# Reading a nanobody interface on a GIY-YIG nuclease

The starting design is a nanobody whose binding loops, CDR1, CDR2 and CDR3, lie across the strands and neighboring helices of a bacterial GIY-YIG nuclease family protein.

Target sequence: MDGYYVYILASRRHGTLYVGVTNDLIRRVYEHREKLLKSFTSRHDVTRLVYFETFDDPLSAITREKQIKGWKRDYKVNIIEQSNPYWTDLYPTLV

Starting design: ELQLVESGGGLVQAGGSLTVSCAASGWTFRLLSIGWSRQAPGKERELVAAINLLGITKYADTVKGRFTISRDNAKNTLYLQMNSLKPEDTAMYYCAKFYGPFGTEPDYWGQGTQVTVSG

Computed backbone of the complex, before any changes:
């Protein structure tokens, strides 16, 4: 394990959003996509990885996750679209 | 631990070309948002170019059309091809990792490689 990740999942372009943090992005997103977690994302089909950030340490990642979770929806949409304007699912490019 | 090691700097004549490279280790490279910053003597460090995991690039206005950033995920290497070099491109060039996609301050960078453009 070499880092920490804050990520955003979406159900579709401009759909329902979920913000999470993990030390293994590929595995965590796989778990969401396969509905291996009894969670908000499995109940709402929120599985498209649309955005993530990388951190060297867990405190920075956890702090950032809390910050992003507290943002209004428009701010979350803005950071997604700055790097991923069409909300392309990033997961296939990682595996 | 992430390590970024720059190479390929040197002296080049104005109008010439040069490629600088950055070897990355200690992290899954294809997951990194990575780019180049530069610092000229007496100047602030500035973003030169960045590339995200989708291959989308961003360039400073001062280098657009002359510089090309690229990444080779199989070799864990970032490149900056610099063409039509000008004396004002003289700077220390740093490989930089960003916590987010673009335009944020880097949260890690290497020791740099010097590019000097004469004439």
């Amino acid at each position: 394990m070499d880092g920490y990740y804050v990520y955003i999942l979406a159900s579709r372009r401009h759909g329902t959003l979920y913000v999470g943090v993990t030390n293994d992005l590929i595995r965590r997103v796989y778990e969401h996509r396969e509905k291996l977690l009894k969670s908000f994302t499995s109940r709402h089909d929120v599985t498209r990885l649309v955005y993530f950030e990388t951190f060297d340490d867990p405190l920075s990642a956890i702090t950032r996750e809390k910050q992003i979770k507290g943002w209004k929806r428009d701010y979350k949409v803005n950071i997604i679209e700055q790097s991923n304007p069409y909300w392309t699912d990033l997961y296939p490019t990682l595996v | 631990e992430l390590q970024l090691v720059e190479s390929g700097g040197g002296l080049v004549q104005a109008g010439g070309s040069l490629t600088v490279s950055c070897a990355a280790s200690g992290w899954t490279f294809r997951l990194l948002s990575i780019g180049w910053s530069r610092q000229a003597p007496g100047k602030e460090r500035e973003l030169v170019a960045a590339i995200n995991l989708l291959g989308i690039t961003k360039y400073a206005d001062t280098v657009k059309g002359r510089f090309t950033i690229s990444r080779d995920n199989a070799k864990n290497t970032l490149y900056l091809q610099m063409n039509s070099l000008k004396p004002e491109d003289t700077a220390m060039y740093y490989c930089a990792k960003f916590y987010g996609p673009f335009g944020t301050e880097p949260d890690y960078w290497g020791q740099g490689t010097q590019v000097t453009v004469s004439g």

Numbering is sequential along each chain. In CDR1, Trp27 rests near the target's N-terminus, and Leu31 meets target Tyr5, Phe52 and Leu94. CDR2 reaches target Phe52 and Leu90, while CDR3 hydrogen-bonds to the strand carrying target Thr54. However plausible, these structures and all the binding effects below are computed, not measured.

Each round edits the best design so far, and only improvements are carried forward.

## CDR2 and the N-terminal patch

What happens on changing leucine 54 to methionine, where the leucine lies against target Asn84 and Leu90? Predicted binding is about the same. Methionine keeps only the Leu90 contact, and binder Asn52 loses its hydrogen bond to the target's Ser83 backbone, apparently at little cost.

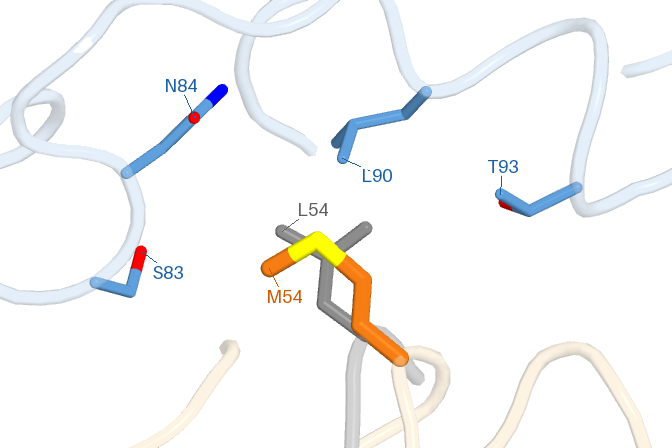
Leucine 54 to methionine near target Ser83, Asn84 and Leu90, with the old side chain gray, the new one orange and the target blue. Only one of the repeated predictions is pictured each time, with dashes for its possible hydrogen bonds; the description keeps to bonds found in a majority of the models.

Binder Trp27 touches target Asp2, Gly3, Thr54, Phe55 and Asp56 and hydrogen-bonds to Tyr5. What does tryptophan 27 to phenylalanine do? It gives a far poorer predicted binder, which cannot be placed reliably on the target. Phenylalanine is aromatic too, but lacks the indole's breadth and its hydrogen-bond donor, and either could matter.

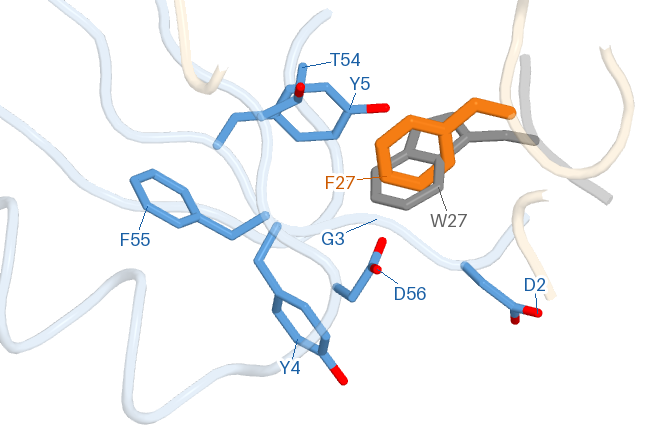
Tryptophan 27 to phenylalanine, with target Asp2, Tyr5 and Phe55.

How about tryptophan 27 to arginine together with lysine 97 to threonine, whose lysine hydrogen-bonds to the backbone and side chain of target Thr54? The pair is computed to be strongly unfavorable. No dependable arrangement emerges, and the blame cannot be divided between the edits.

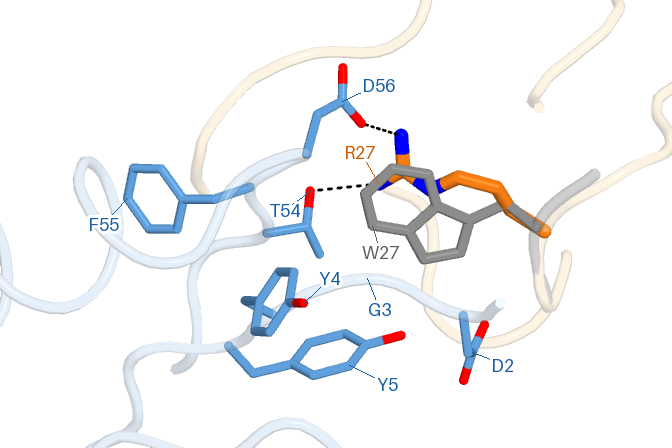
Tryptophan 27 to arginine, with target Tyr5, Thr54 and Asp56.

Binder Leu53 touches target Phe52, while binder Tyr108 has no lasting contact. What follows from leucine 53 to tryptophan plus tyrosine 108 to histidine? The result is a far better predicted binder, and both edits are kept. Trp53 spreads over target Tyr51, Phe52, Ser83 and Leu90 and hydrogen-bonds to the Phe52 backbone, while His108 hydrogen-bonds to target Asp56. Wider burial, the new polar contacts or both may be responsible.

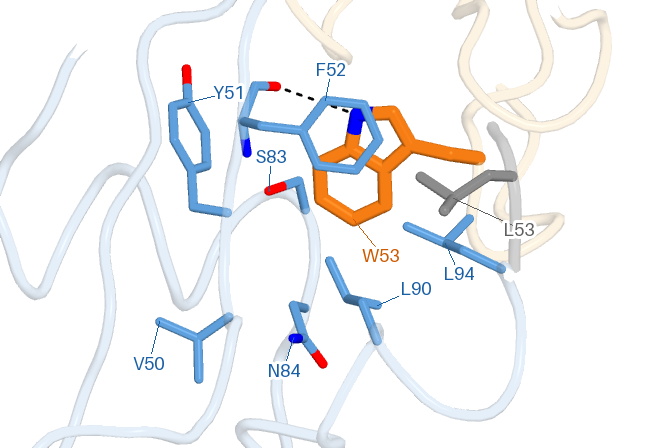
Leucine 53 to tryptophan, with target Tyr51, Phe52, Ser83 and Leu90.

In this design, Trp27 covers target Gly3, Tyr5, Thr54 and Phe55, still bonded to Tyr5. How does tryptophan 27 to threonine fare? It is computed to be very unfavorable. Threonine holds no steady contact, probably being too short to span the patch, and binder Arg30 comes away from target Leu94.

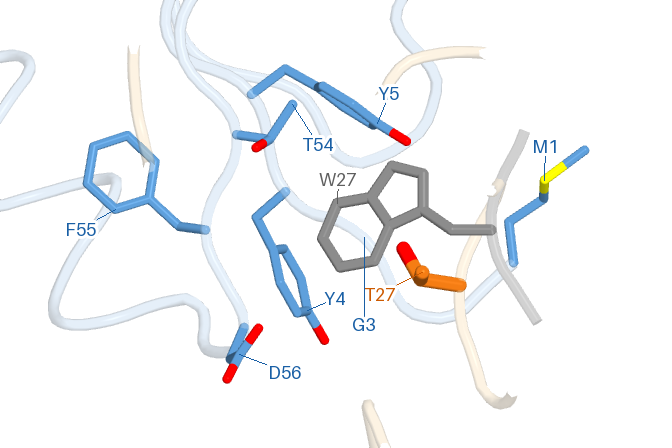
Tryptophan 27 to threonine, with target Gly3, Tyr5 and Phe55.

## CDR3 along the target strand

What of aspartate 107 to threonine, where the aspartate only grazes target Thr54 and Asp56? The prediction hardly moves. Threonine brushes Asp56, binder Trp53 gains contact with target Asn84, and binder Lys97 stops pressing against Thr54. These small shifts may cancel.

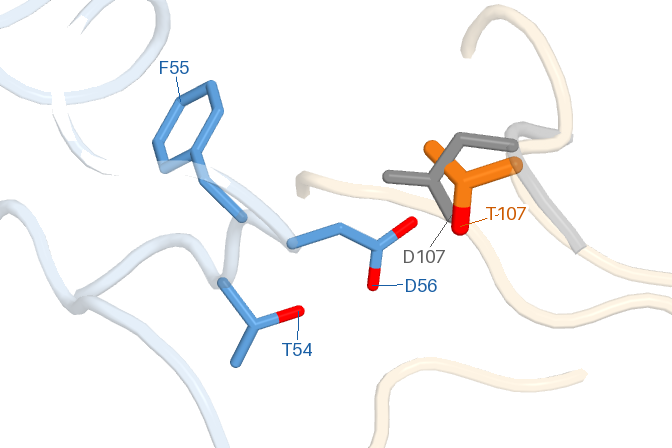
Aspartate 107 to threonine, with target Thr54, Phe55 and Asp56.

Binder Gly100 scarcely reaches target Glu53. What comes of changing glycine 100 to aspartate? The edit is computed to be favorable and joins the best design so far. Aspartate also only skims Glu53, a like charge, so its own contacts do not explain the gain. Binder Phe102 now leans on target Tyr51, which suggests that replacing flexible glycine may settle the loop.

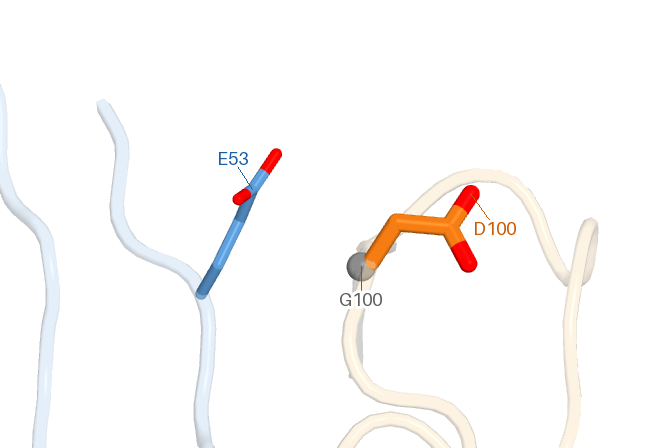
Glycine 100 to aspartate, with target Glu53.

Next door, Tyr99 lies against target Glu53 and Phe55 and pairs backbone to backbone with Thr54. Does tyrosine 99 to arginine help or hurt? It makes a better predicted binder and is carried forward. Arginine keeps the backbone bond, rests on Thr54 and Phe55, forms a salt bridge with target Asp57 and hydrogen-bonds to Ser60. Target Asp56 also gains a salt bridge from binder Lys97 and a backbone bond with binder Asp107. A long, positive side chain likely suits this acidic stretch.

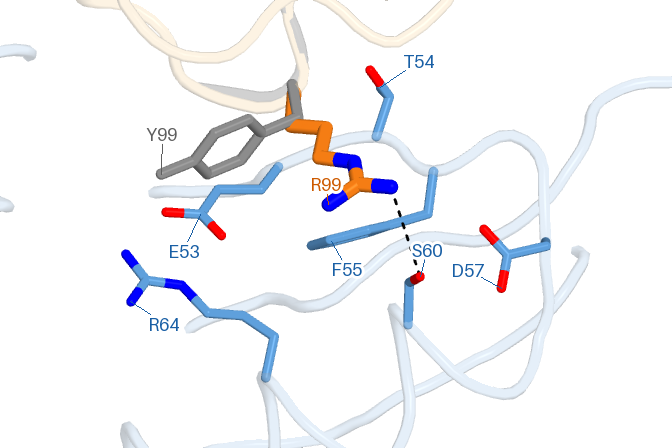
Tyrosine 99 to arginine, with target Thr54, Phe55, Asp57 and Ser60.

## CDR1 and the target's termini

Binder Gly26 just brushes target Met1 and Asp2. What does the added methyl of glycine 26 to alanine do? The design becomes a poorer predicted binder. Alanine grazes Asp2, but Trp27 loses its bond to target Tyr5, and Arg99 loses its packing on target Thr54 and its bridge to Asp57. Glycine may permit a backbone shape that seats the neighboring tryptophan.

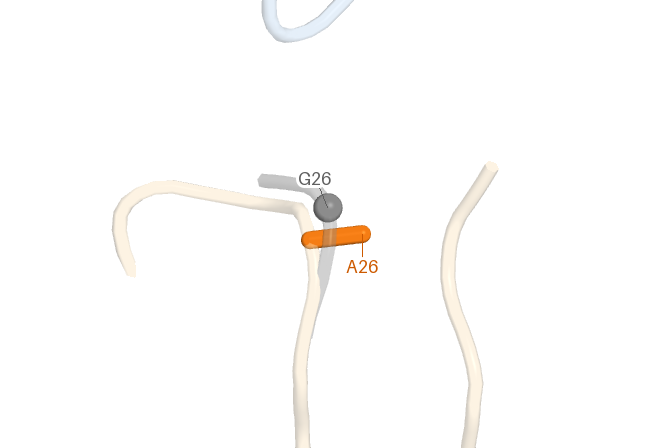
Glycine 26 to alanine, with no target residue near enough to show.

What if tryptophan 27 to lysine accompanies aspartate 100 to asparagine, replacing the ring on target Tyr5 and the acid beside target Glu53? Together they are computed to be unfavorable. Lys27 finds no stable partner, and Asn100 only skims target Tyr51 and Glu53. Binder Thr28 loses its bonds to target Asp2, and Trp53 leaves Tyr51. Earlier rounds make the missing indole a suspect, though neither edit is tested alone.

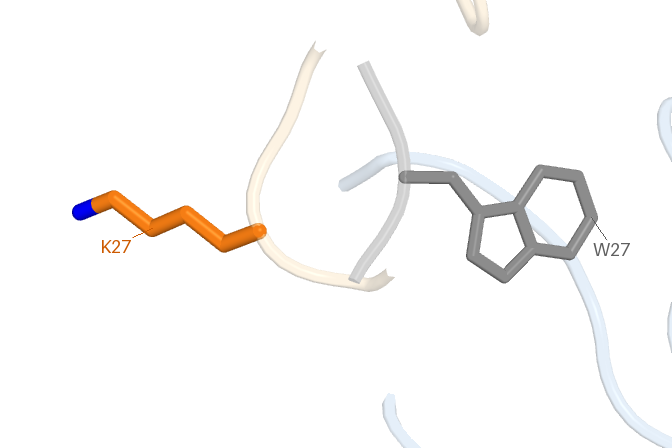
Tryptophan 27 to lysine, with the old binder overlaid on the new pose and no target residue near enough to show.

Binder Thr28 hydrogen-bonds to target Asp2 through both backbone and side chain. Where does threonine 28 to asparagine lead? Predicted binding stays level. Only the backbone bond survives, and binder Arg30 and His108 lose hydrogen bonds. Binder Leu54 and Ile56 pick up target Thr88 and Pro85, respectively, perhaps compensating.

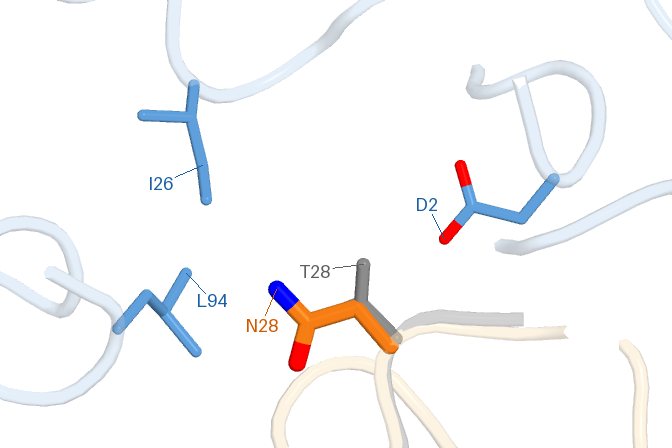
Threonine 28 to asparagine, with target Asp2, Ile26 and Leu94.

And arginine 30 to leucine, given that the arginine rests on target Leu94 and bonds to its backbone? This is computed to be roughly neutral. Leucine preserves the nonpolar contact, which may be the useful part. CDR2 again gains target Thr88 and Pro85, while CDR3 loses polar links to target Asp56 and Ser60.

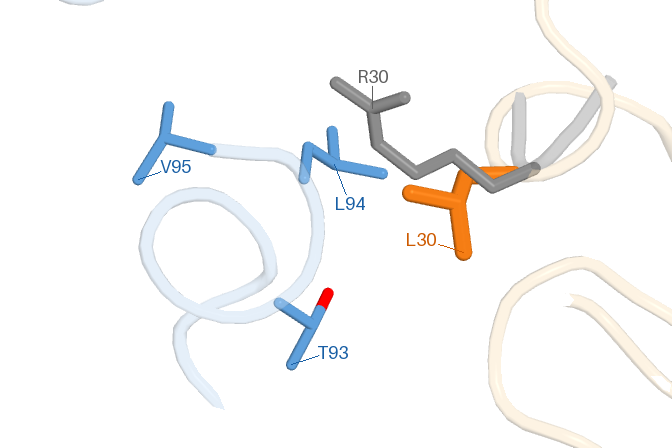
Arginine 30 to leucine, with target Thr93, Leu94 and Val95.

Back at the bonds to target Asp2, how does the longer amide of threonine 28 to glutamine behave? The predicted binder is neither better nor poorer. Contacts shift much as with asparagine, except that Arg30 moves its bond to the target's Thr93 backbone. Both variants keep their backbone bond to Asp2, suggesting that the threonine hydroxyl is optional.

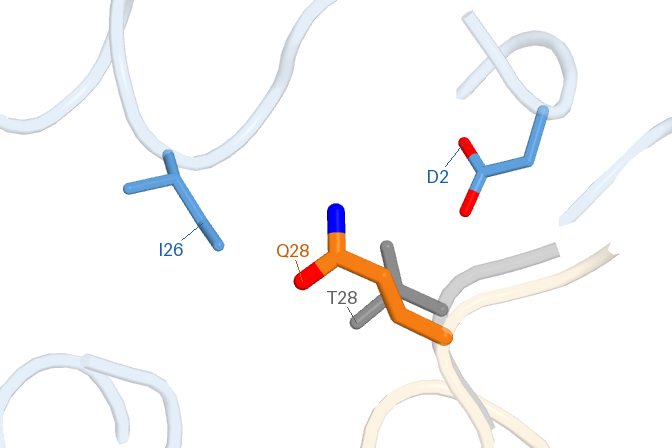
Threonine 28 to glutamine, with target Asp2 and Ile26.

## The strand face and its borders

Binder Phe98 meets target Thr54 through a backbone hydrogen bond. What is the effect of phenylalanine 98 to tyrosine? Little changes in the prediction. The bond persists, as expected for a contact that does not use the side chain.

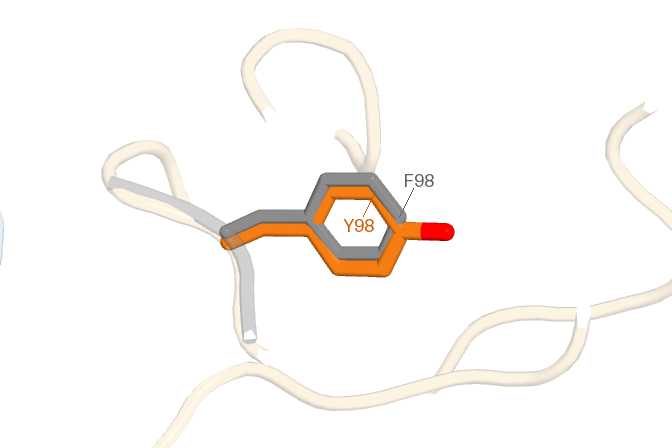
Phenylalanine 98 to tyrosine, with no target residue near enough to show.

Does branching matter in leucine 54 to isoleucine, beside target Asn84 and Leu90? The designs are comparable predicted binders. Isoleucine trades Asn84 for target Thr88 and, like methionine, keeps Leu90, which may be all this position needs.

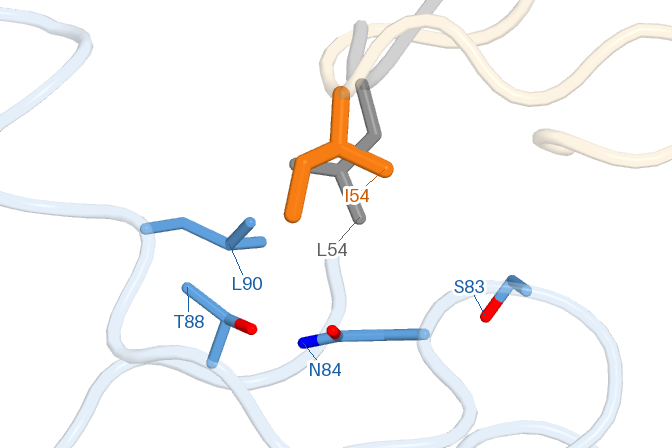
Leucine 54 to isoleucine, with target Asn84, Thr88 and Leu90.

Binder Trp27 spans target Asp2, Gly3, Tyr5, Thr54 and Phe55. What does an aliphatic replacement, tryptophan 27 to leucine, bring? A much poorer predicted binder results. Leucine reaches only target Met1 and Asp2, while binder Thr28 and Asp107 lose their hydrogen bonds to the target. Hydrophobicity alone seems insufficient.

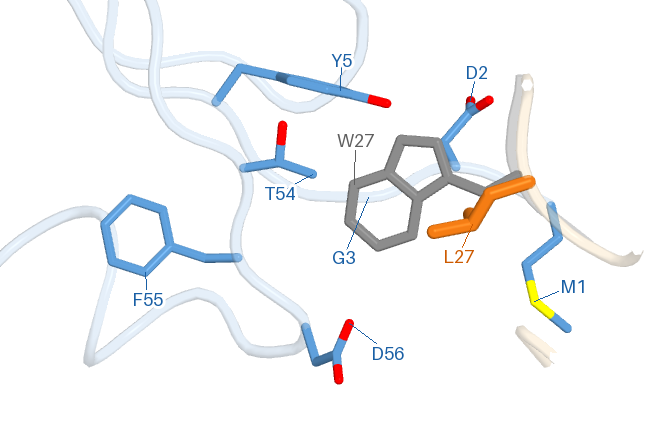
Tryptophan 27 to leucine, with target Met1, Asp2 and Tyr5.

Binder Trp53 covers target Tyr51, Phe52 and Leu90 and bonds to the Phe52 backbone. What happens with tryptophan 53 to threonine? Predicted binding is about unchanged. Threonine retains only the packing against Phe52, and Arg99 loses its bridge to target Asp57, so the contacts do not explain the tolerance. This cautions against crediting Trp53 alone for the gain it shares with His108.

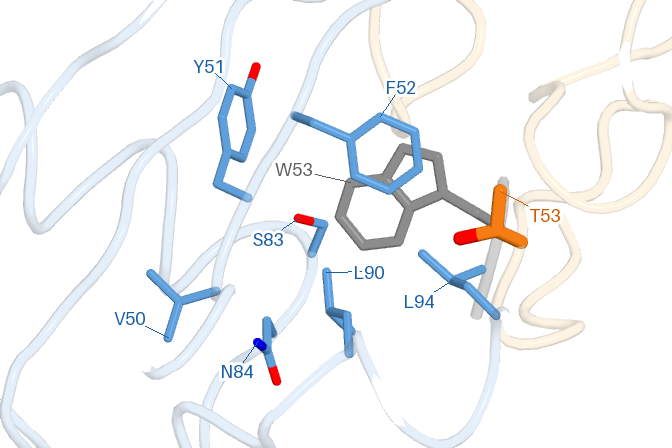
Tryptophan 53 to threonine, with target Tyr51, Phe52 and Leu90.

With CDR2 and CDR3 now altered and the indole still bonded to target Tyr5, how does tryptophan 27 to phenylalanine fare? It is again computed to be strongly unfavorable. The smaller ring touches target Asp2 and Gly3 but misses Tyr5, Thr54 and Phe55, consistent with a need for the indole's reach and donor.

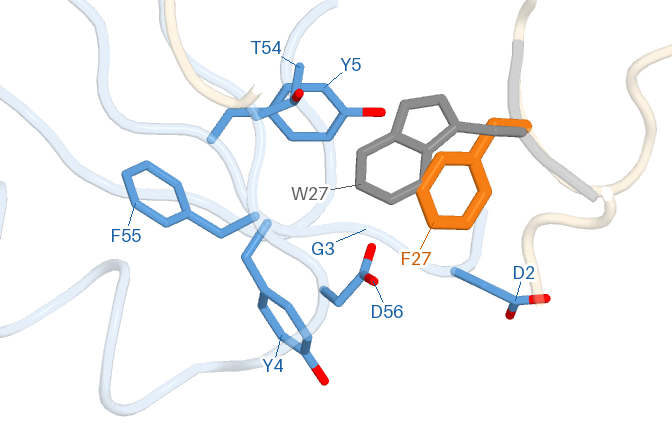
Tryptophan 27 to phenylalanine, with target Asp2, Gly3, Tyr5 and Thr54.

What about arginine 30 to isoleucine, at the contact with target Leu94? The computed effect is negligible. Like leucine, isoleucine keeps the packing without the hydrogen bond, so the charge appears dispensable. Binder Ile56 gains target Pro85, and Lys97 loses its bridge to target Asp56.

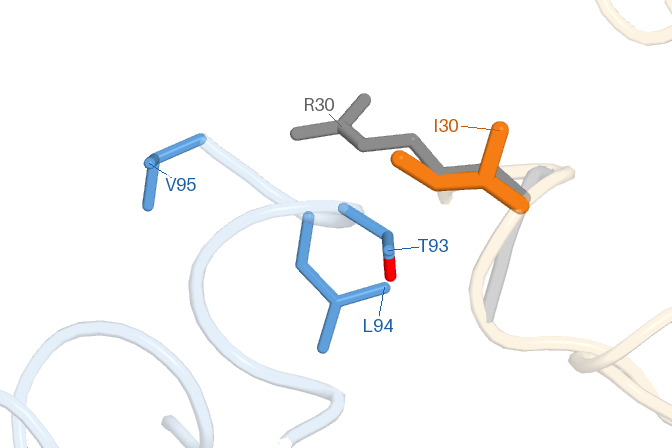
Arginine 30 to isoleucine, with target Thr93, Leu94 and Val95.

## What this target wants

The best design overall carries leucine 53 to tryptophan, tyrosine 99 to arginine, glycine 100 to aspartate and tyrosine 108 to histidine. It is a far better predicted binder than the start, with a confidently modelled interface.

Final design: ELQLVESGGGLVQAGGSLTVSCAASGWTFRLLSIGWSRQAPGKERELVAAINWLGITKYADTVKGRFTISRDNAKNTLYLQMNSLKPEDTAMYYCAKFRDPFGTEPDHWGQGTQVTVSG

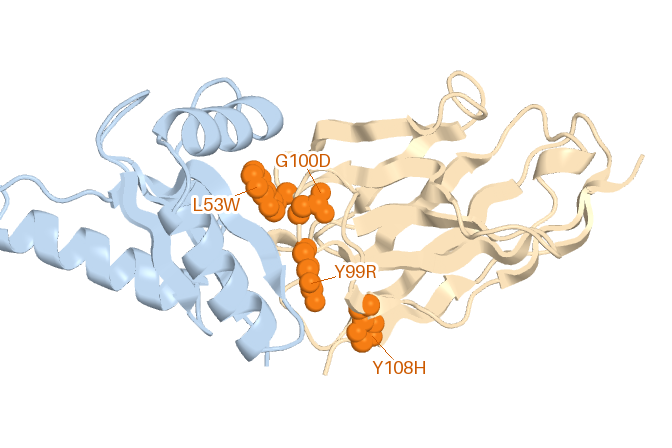
The final complex, with the target pale blue, the binder pale orange and side chains that differ from the start as orange spheres.

Above all, the predictions favor tryptophan at binder position 27, spanning the target's N-terminal residues, Thr54 and Phe55 and bonding to Tyr5, with glycine before it. In CDR3 they favor backbone pairing with target Thr54, arginine at 99 facing target Asp57, and aspartate over glycine at 100. Binder Lys97 and His108 offer polar partners to target Asp56, and binder Leu31 and Phe102 supply nonpolar packing, though none of these is tested alone.

Other binder positions are more forgiving: 28 accepts amides, 30 and 54 accept several side chains with nonpolar bulk, 53 takes tryptophan or threonine, and 98 takes phenylalanine or tyrosine. The predictions favor leaving Gly26 without a side chain and avoiding smaller or positively charged substitutes for Trp27, even an aromatic one.